The target is a bacterial YhcG N-terminal domain-containing protein.

Target sequence: MIQTIAQTIEQARGQVRNAVNQAMVASYWQVGRLIVEHEQQGGSRAAYGKRQLETLSQHLTERLGKGFDVRNLRNMRAFYQAYPNRNAVRTELSWTHYRCLLRIENPAARQWYQQEAIQQHWSARALERQISKLYYERLLASKDKALLETEAANKTAPLAESAKDYLRDPYILDFLNLQDKSYQEAELEQAIITNLQ

Starting antibody Fv, numbered sequentially along each chain: VH: QVQLVQSGAEVKKPGSSVKVSCKASGYTFSEYEMHWVRQAPGQGLEWIGYIFPFFGIIEYNQKFKDKATITADESTNTAYMELSSLRSEDTAVYYCARLFKESDYWGQGTLVTVSS VL: DIQMTQSPSTLSASVGDRVTITCSASSSEYLVHWYQQKPGKAPKLLIYTDSKLYSGVPARFSGSGSGTEFTLTISSLQPDDFATYYCHQGSSNTYTFGQGTKVEVK

Modelled complex:
């Protein structure tokens, strides 16, 4: 009975996290699409510069709240440019995962890390570590892939995202318009559920 | 099958105000700029301003910033332009339009006549 | 703070003539578009992004230019082409039409 209750609670927590990630990624993809399409609709010979993005940032922040600073708008634009087909966007990954992936210049490597992060259930921190250590390139060159895969598993396991780590992510808090970081875990979980509905 | 349908002609007295509507269909209203352009009898086209509902952006030609107020209602896919303190020189046909890129969609125009 | 100046204001021409209308822009940062308007009707797009022909527009219309100087050309004027023509330039936060060029029967 207790083990069944614990499994039910963990399944519900997983569903909430997935719903937040899906909503956040989908919203930011749409913002990125509209930034790019608005650039194409305007009469300018150049893409939006810093001043145009500052104007968008101000309006979006007034209307929608935190999470729309110029840096994040540039990431949203780059996200749409890297994934113009919405079906290629994998909602198993968070916005923080996608920000890490966007730093990869090589599209083949970016797609490989995307698929590997989903398959291995890497946190964003684990993904960032593997990118910084050139894991993809080392696998391509390796004579013993199983040894590298074992090392990767050992080095990424301590970086797993806990429920506490997820709830303290400033991008998640900003997206959900949650400003008080003194919330207890139960209060924070309820606030997330309320804002998702 | 994009359509922009404007409200009917108006006759107004000097000093009053008028609100012209533009109902859009056939596309996602919030994702495109809606422009307002006027043309006085025998005169050229004058750009008044636009609204971009998704971003909440409203921009005006400086000439009209104290004359015109542009709004939109996303629930009815309708843009509005209100003109205040009407004068005889505000007599014109007023158009809404979705401009730029490969876009050429205009409303049918709304004649606003200002006379005593 | 965009300004556009069209030349000429009025042009008299006969069917078959080559017609050239020029537009001077105060800034080279923005794309130029050309519209045709007949009395009592909304404008129609002819040329967008300096030189691209809008769908359904006859090939006798062409746009050219660069920097701040732009030209609309009608290679062989047809009866349907007697109208007023406007150049247009705009950015994300400001838009301007030229004052118009009326093409009349000679």

None of these binders has been made or assayed, so every structure and outcome here is a computed prediction.

What happens when VL L31Y puts an aromatic ring in CDR-L1? Predicted affinity rises. Like leucine, tyrosine keeps a backbone-to-backbone hydrogen bond with target Gly43 and rests against Arg45, but its other contact moves from Gly43 to Ser44. The broad ring may cover this target loop better. Elsewhere, VH Phe100 gains contact with target His38, while VH Lys101 stops leaning on Gln40. This design becomes the incumbent, the best so far and the base for further edits.

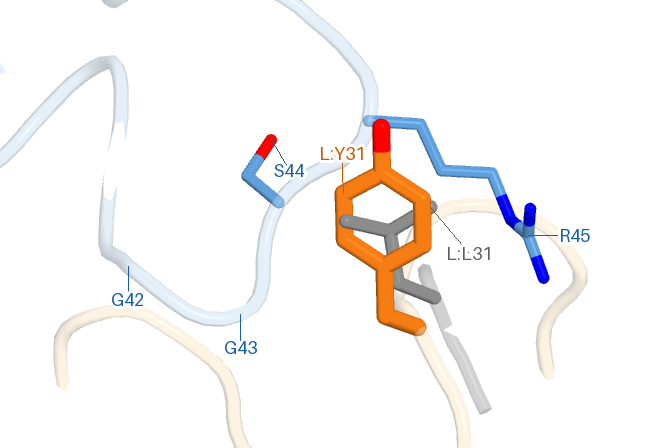
VL L31Y beside target Gly43, Ser44 and Arg45, with the old side chain gray, the new one orange and target residues blue. Here and below, any dashes link polar atoms that lie close in one sampled model; the text follows the consensus of the predictions, so the two can differ.

How does the incumbent take VH G56W in CDR-H2 together with VH F100Q in CDR-H3? Predicted affinity falls, and the variant cannot be placed reliably on the target. Gly56 only grazes target His59 and Arg63, whereas Phe100 lies against His38 and Gln41. Added bulk at the first site or the missing ring at the second could be responsible.

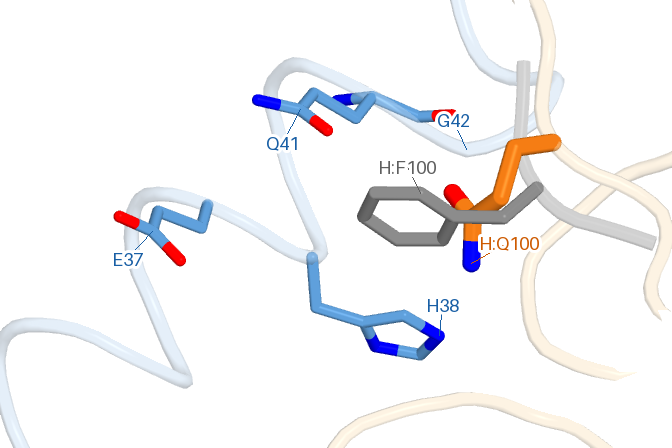
VH F100Q with target Glu37, His38, Gln41 and Gly42.

What does VL S28P do by stiffening CDR-L1? It brings a fall in predicted affinity. Proline retains serine's backbone hydrogen bond to target Arg45, and VH Lys101 even regains its contact with Gln40, so the contacts do not explain the loss.

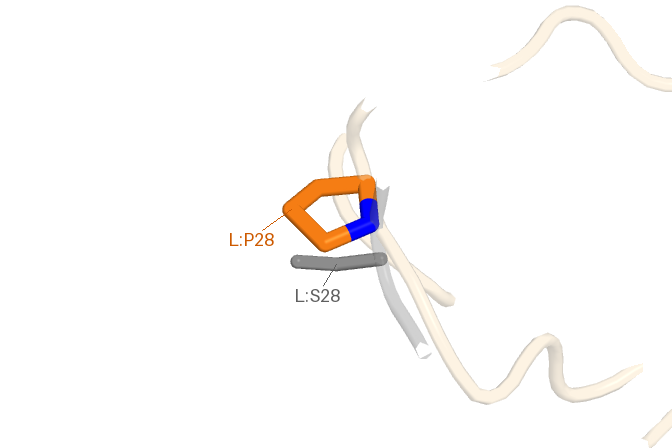
VL S28P, with no target residue near enough to be drawn.

Suppose VL S28G is paired with VH F54M in CDR-H2? Predicted affinity falls sharply, with no dependable binding geometry. Phe54 sits against target Val31 and Leu34 and hydrogen-bonds to Arg63 through its backbone. Methionine is hydrophobic but lacks a flat face, and glycine may loosen the loop that meets target Arg45. Their effects cannot be separated.

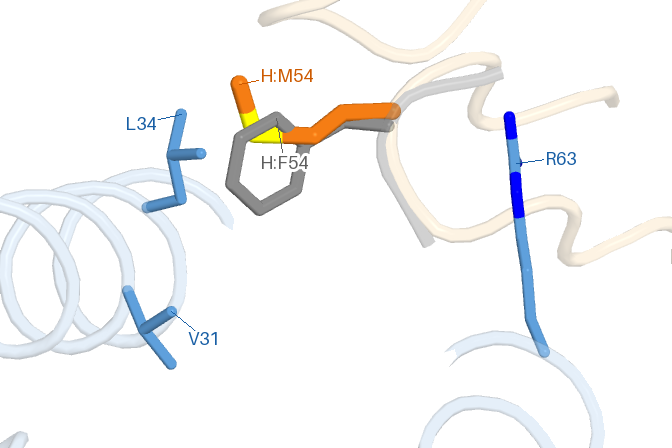
VH F54M with target Val31, Leu34 and Arg63.

What comes of VH E31N in CDR-H1 plus VH I57V in CDR-H2? The fall in predicted affinity is large, and the complex is too uncertain to read. Glu31 forms a salt bridge with target Arg33, touches Leu34 and makes a backbone hydrogen bond to His38; Ile57 rests on target His59. Asparagine removes the charge and valine trims a carbon, and either may matter.

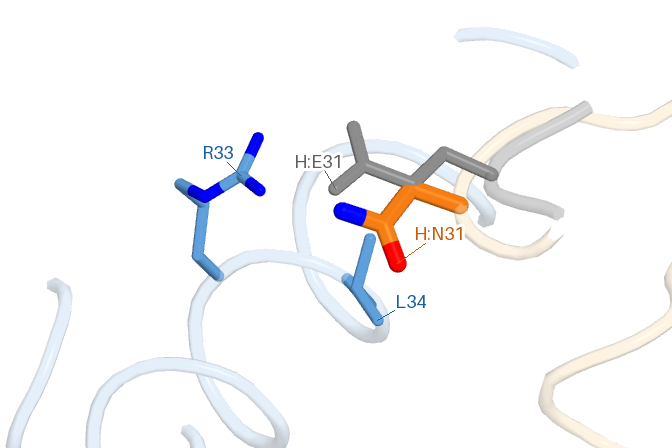
VH E31N with target Arg33 and Leu34.

Does a negative charge, from VL S28E, suit the neighborhood of target Arg45? Predicted affinity falls, and no reliable placement emerges. Ser28 bonds to that arginine through its backbone, so an acidic side chain need not point toward the positive charge.

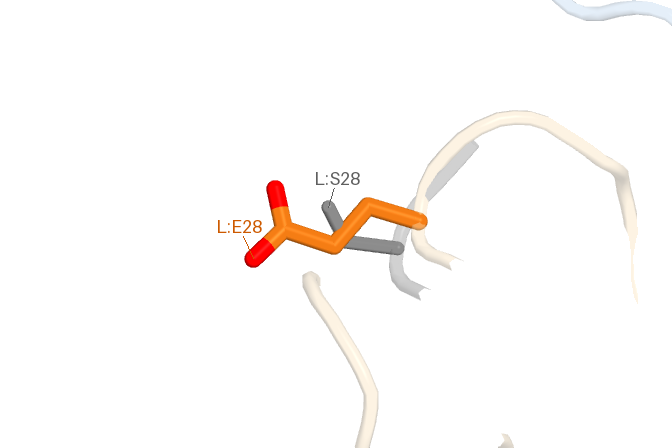
VL S28E, with no target residue within drawing range.

What about VH Y32N, which swaps a CDR-H1 ring for a small amide? Here predicted affinity falls, leaving the docking unresolved. Tyr32 only brushes target His38, which hardly explains the result. Its ring may instead support the binder's own loops.

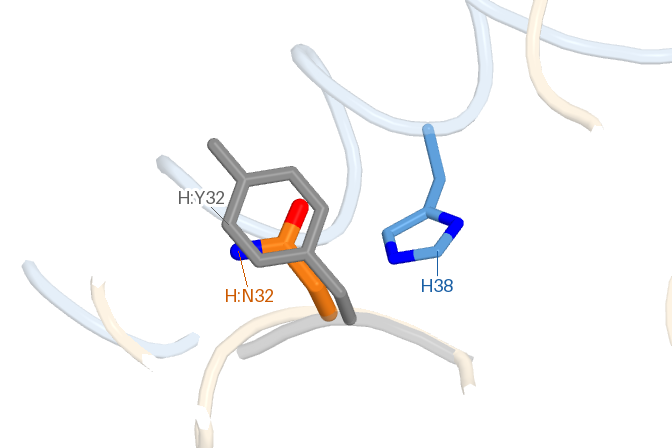
VH Y32N beside target His38.

How does a hydrophobic side chain fare in VL S28L? The result is a fall in predicted affinity, without a trustworthy complex. Proline, glutamate and leucine each trail serine here, although its bond to target Arg45 uses only the backbone. Perhaps a small polar residue best preserves the loop's shape.

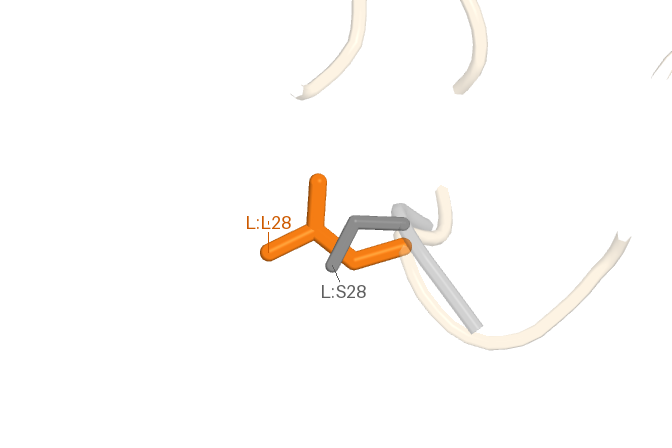
VL S28L laid onto the earlier design's pose, with no target residue near enough to be drawn.

What follows from VH F54W combined with VL G90P in CDR-L3? Predicted affinity falls steeply, and the binder finds no convincing position. Tryptophan may be too wide where Phe54 meets target Val31 and Leu34. Alternatively, replacing Gly90, which just skims target Gly43, with rigid proline may distort its loop.

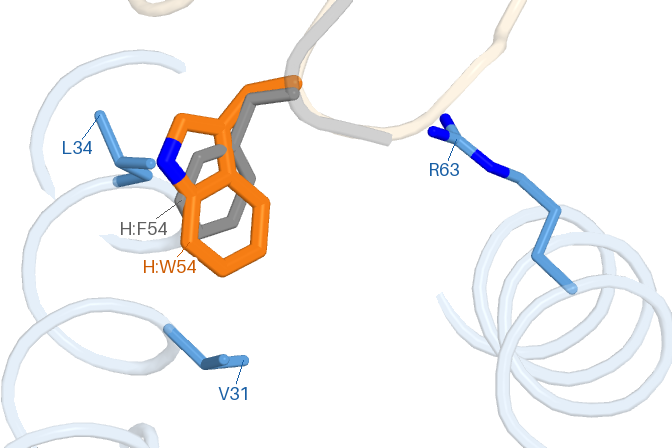
VH F54W with target Val31, Leu34 and Arg63.

And if VH F54Y simply adds a hydroxyl to the ring? Predicted affinity rises, and the edit joins the incumbent. Tyr54 still lies against target Leu34, but loses the Val31 contact and the backbone hydrogen bond to Arg63. The salt bridge from VH framework Glu74 to Arg63 also goes. These losses do not account for the gain, though a polar tip might suit a partly exposed ring.

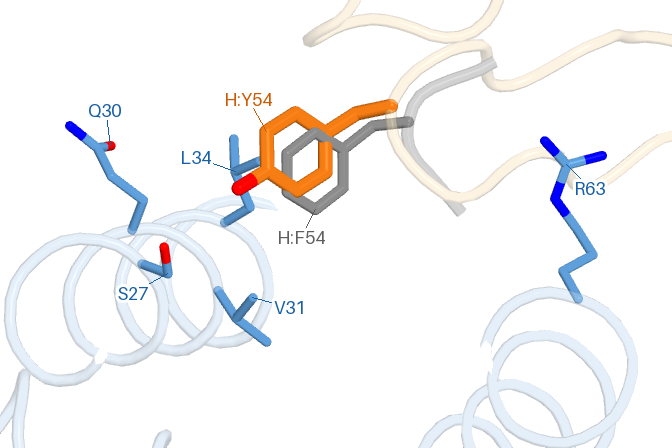
VH F54Y among target Ser27, Gln30, Val31, Leu34 and Arg63.

What is the effect of VH E33P, at the end of CDR-H1? A large fall in predicted affinity follows, and the binding geometry becomes uncertain. Glu33 hydrogen-bonds to target His38 in the starting design but has no consistent target contact in the incumbent, so no lost contact explains this. Proline's backbone constraint may fit poorly in this setting.

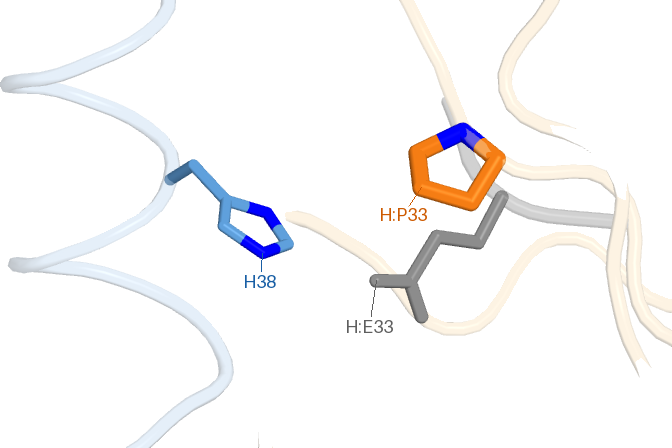
VH E33P near target His38.

What if VL Y31L restores the original leucine while VL D50M changes CDR-L2? Predicted affinity falls a long way, with no credible arrangement on the target. Tyr31 covers target Gly43, Ser44 and Arg45, and Asp50 forms a salt bridge with Arg45. The pair removes both the ring and the countercharge from one loop site, so neither edit can take all the blame.

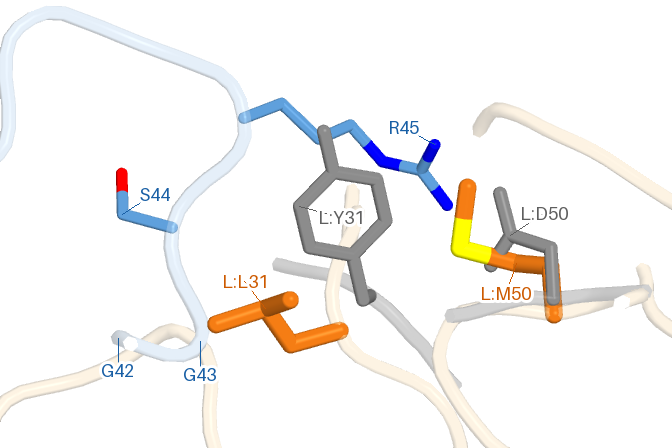
VL Y31L and D50M laid onto the earlier design's pose, with target Gly42, Gly43, Ser44 and Arg45.

How does the design respond when VH F100G removes a whole side chain? Predicted affinity falls sharply, and no firm placement remains. Glycine cannot replace the phenyl ring against target His38 and Gln41, and it may also make CDR-H3 floppier. This single edit suggests that Phe100 is an important support.

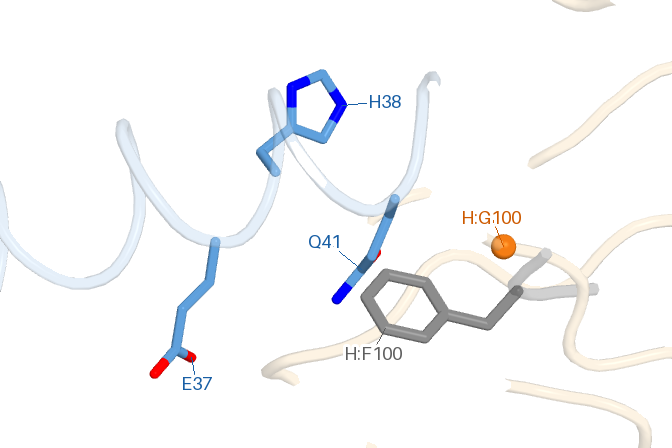
VH F100G with target Glu37, His38 and Gln41.

What happens when VH E33P comes with VH I57L? Predicted affinity rises, and both edits enter the incumbent. The binder shifts on the target. Pro33 now rests against target His38, and Leu57 exchanges isoleucine's contact with His59 for a patch made of Tyr48, Gln52, Thr55 and Leu56.

With the shift, VH Glu31 gains a hydrogen bond to target Gln30, VH Tyr54 reaches Leu60 and VH Phe55 meets Ile35. VL Ser28 and Glu29 lose their backbone bonds to target Arg45, and VL Tyr30 leaves Ser44. Since E33P alone fares badly on the same background, leucine's different branching probably permits an arrangement that accommodates proline. I57L is not tried alone, so its separate worth is unknown.

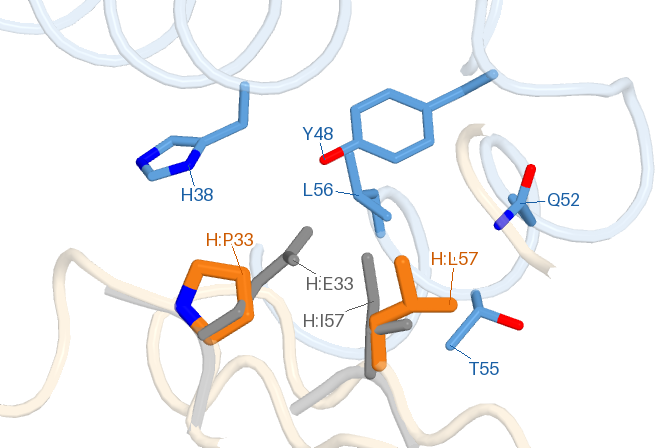
VH I57L and E33P with target His38, Tyr48, Gln52, Thr55 and Leu56, the old binder laid onto the new pose.

Where do VH F100H and VL Y31A lead from here? They lead to a fall in predicted affinity. Phe100 now lies against target Glu37 and His38, whereas histidine only grazes Glu37 and Gln41. Ala31 keeps tyrosine's backbone hydrogen bond, now to target Gly42, but loses its close fit over Gly42 and Gly43.

VL Ser28 and His33 gain hydrogen bonds to target Arg45 and Gln41, respectively, while VH Glu59, VH Lys101 and VL Ser92 each lose a contact. Reduced coverage by the two rings plausibly outweighs the gains, though their shares are unknown.

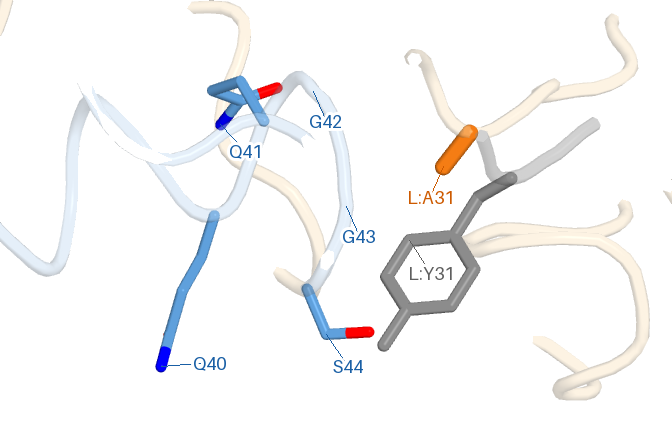
VL Y31A with target Gln40, Gln41, Gly42, Gly43 and Ser44.

What does shortening a CDR-H3 side chain with VH K101S do? Predicted affinity falls. Lysine lies along target Gln41, while serine scarcely reaches Gln40 or Gln41. VL Tyr31 picks up target Arg45 but loses its hold on Gly42, as does VL Tyr30. The long lysine may help keep both chains seated at this helix end.

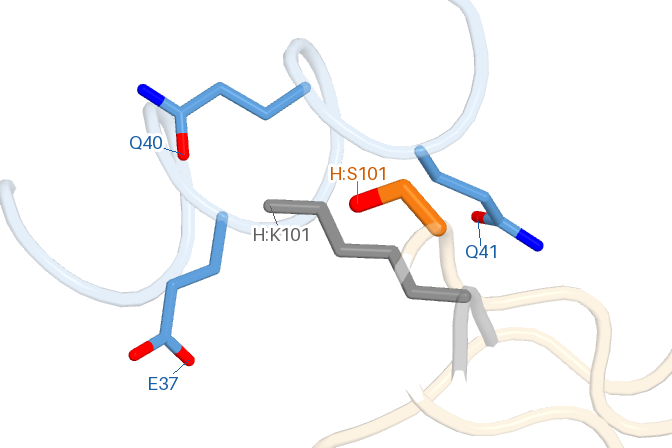
VH K101S with target Glu37, Gln40 and Gln41.

Does it matter if VH L99Q makes a nearby CDR-H3 position polar? Predicted affinity holds about steady, and the incumbent stays. Both residues hydrogen-bond to target Gln41 through the backbone, which probably explains the tolerance. VH Lys101 loses its Gln41 contact at no clear cost, so that contact alone is unlikely to explain the K101S result.

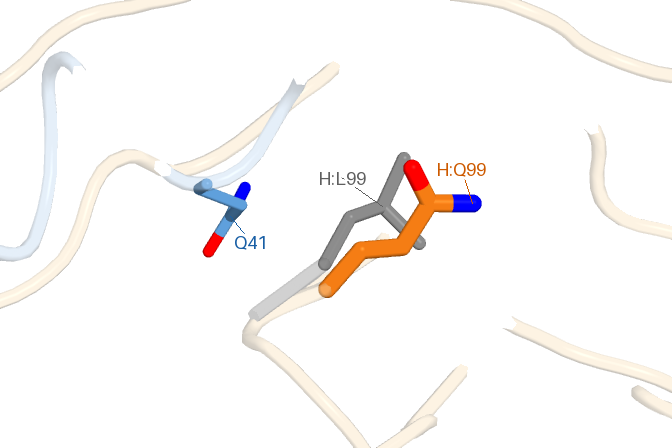
VH L99Q beside target Gln41.

The best design overall carries VH E33P, F54Y and I57L with VL L31Y. Its predicted affinity is far above that of the starting Fv, and its modelled interface is moderately confident.

Final sequences: VH: QVQLVQSGAEVKKPGSSVKVSCKASGYTFSEYPMHWVRQAPGQGLEWIGYIFPYFGLIEYNQKFKDKATITADESTNTAYMELSSLRSEDTAVYYCARLFKESDYWGQGTLVTVSS VL: DIQMTQSPSTLSASVGDRVTITCSASSSEYYVHWYQQKPGKAPKLLIYTDSKLYSGVPARFSGSGSGTEFTLTISSLQPDDFATYYCHQGSSNTYTFGQGTKVEVK

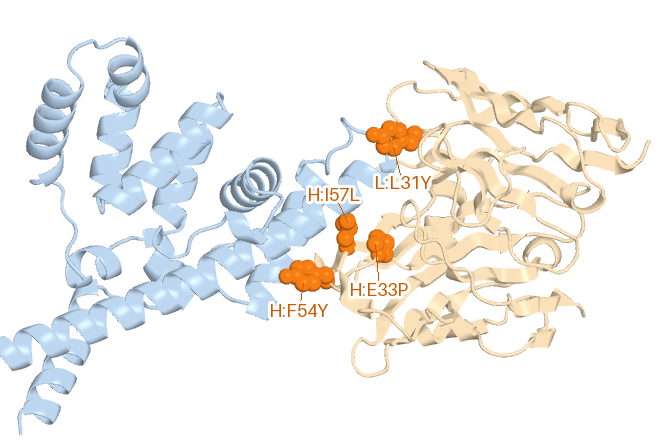
The whole final complex, with the target pale blue, the binder pale orange and side chains that differ from the start as orange spheres.

The predictions favor a binder that covers this target's helices with rings and hydrophobic side chains. VH Tyr54 and Phe55 share the patch formed by target Val31, Leu34, Ile35, Leu56 and Leu60, and VH Leu57 extends the coverage toward Tyr48. Target His38 is surrounded by VH Tyr32, Pro33, Phe52 and Phe100, with the proline favored only alongside Leu57. At target Gly42 and Gly43, the preference is for a tyrosine at VL 31, combining a backbone hydrogen bond with a broad ring.

Polar contacts complete the modelled interface. Acidic VH Glu31, Glu59 and Glu74 pair with target Arg33, Arg51 and Arg63, and VL Ser92 hydrogen-bonds to Ala47 and Gln52, though no edit isolates their value. The predictions also favor long lysine over serine at VH 101, while VH 99 accepts leucine or glutamine.

They argue against stripping the rings from VH 32 or 100, replacing VL Ser28 with proline, glutamate or leucine, and introducing VH Pro33 by itself. Methionine or tryptophan at VH 54, and removal of the charge from VH Glu31 or VL Asp50, call for caution, but those edits fare poorly only in pairs and are never tried alone.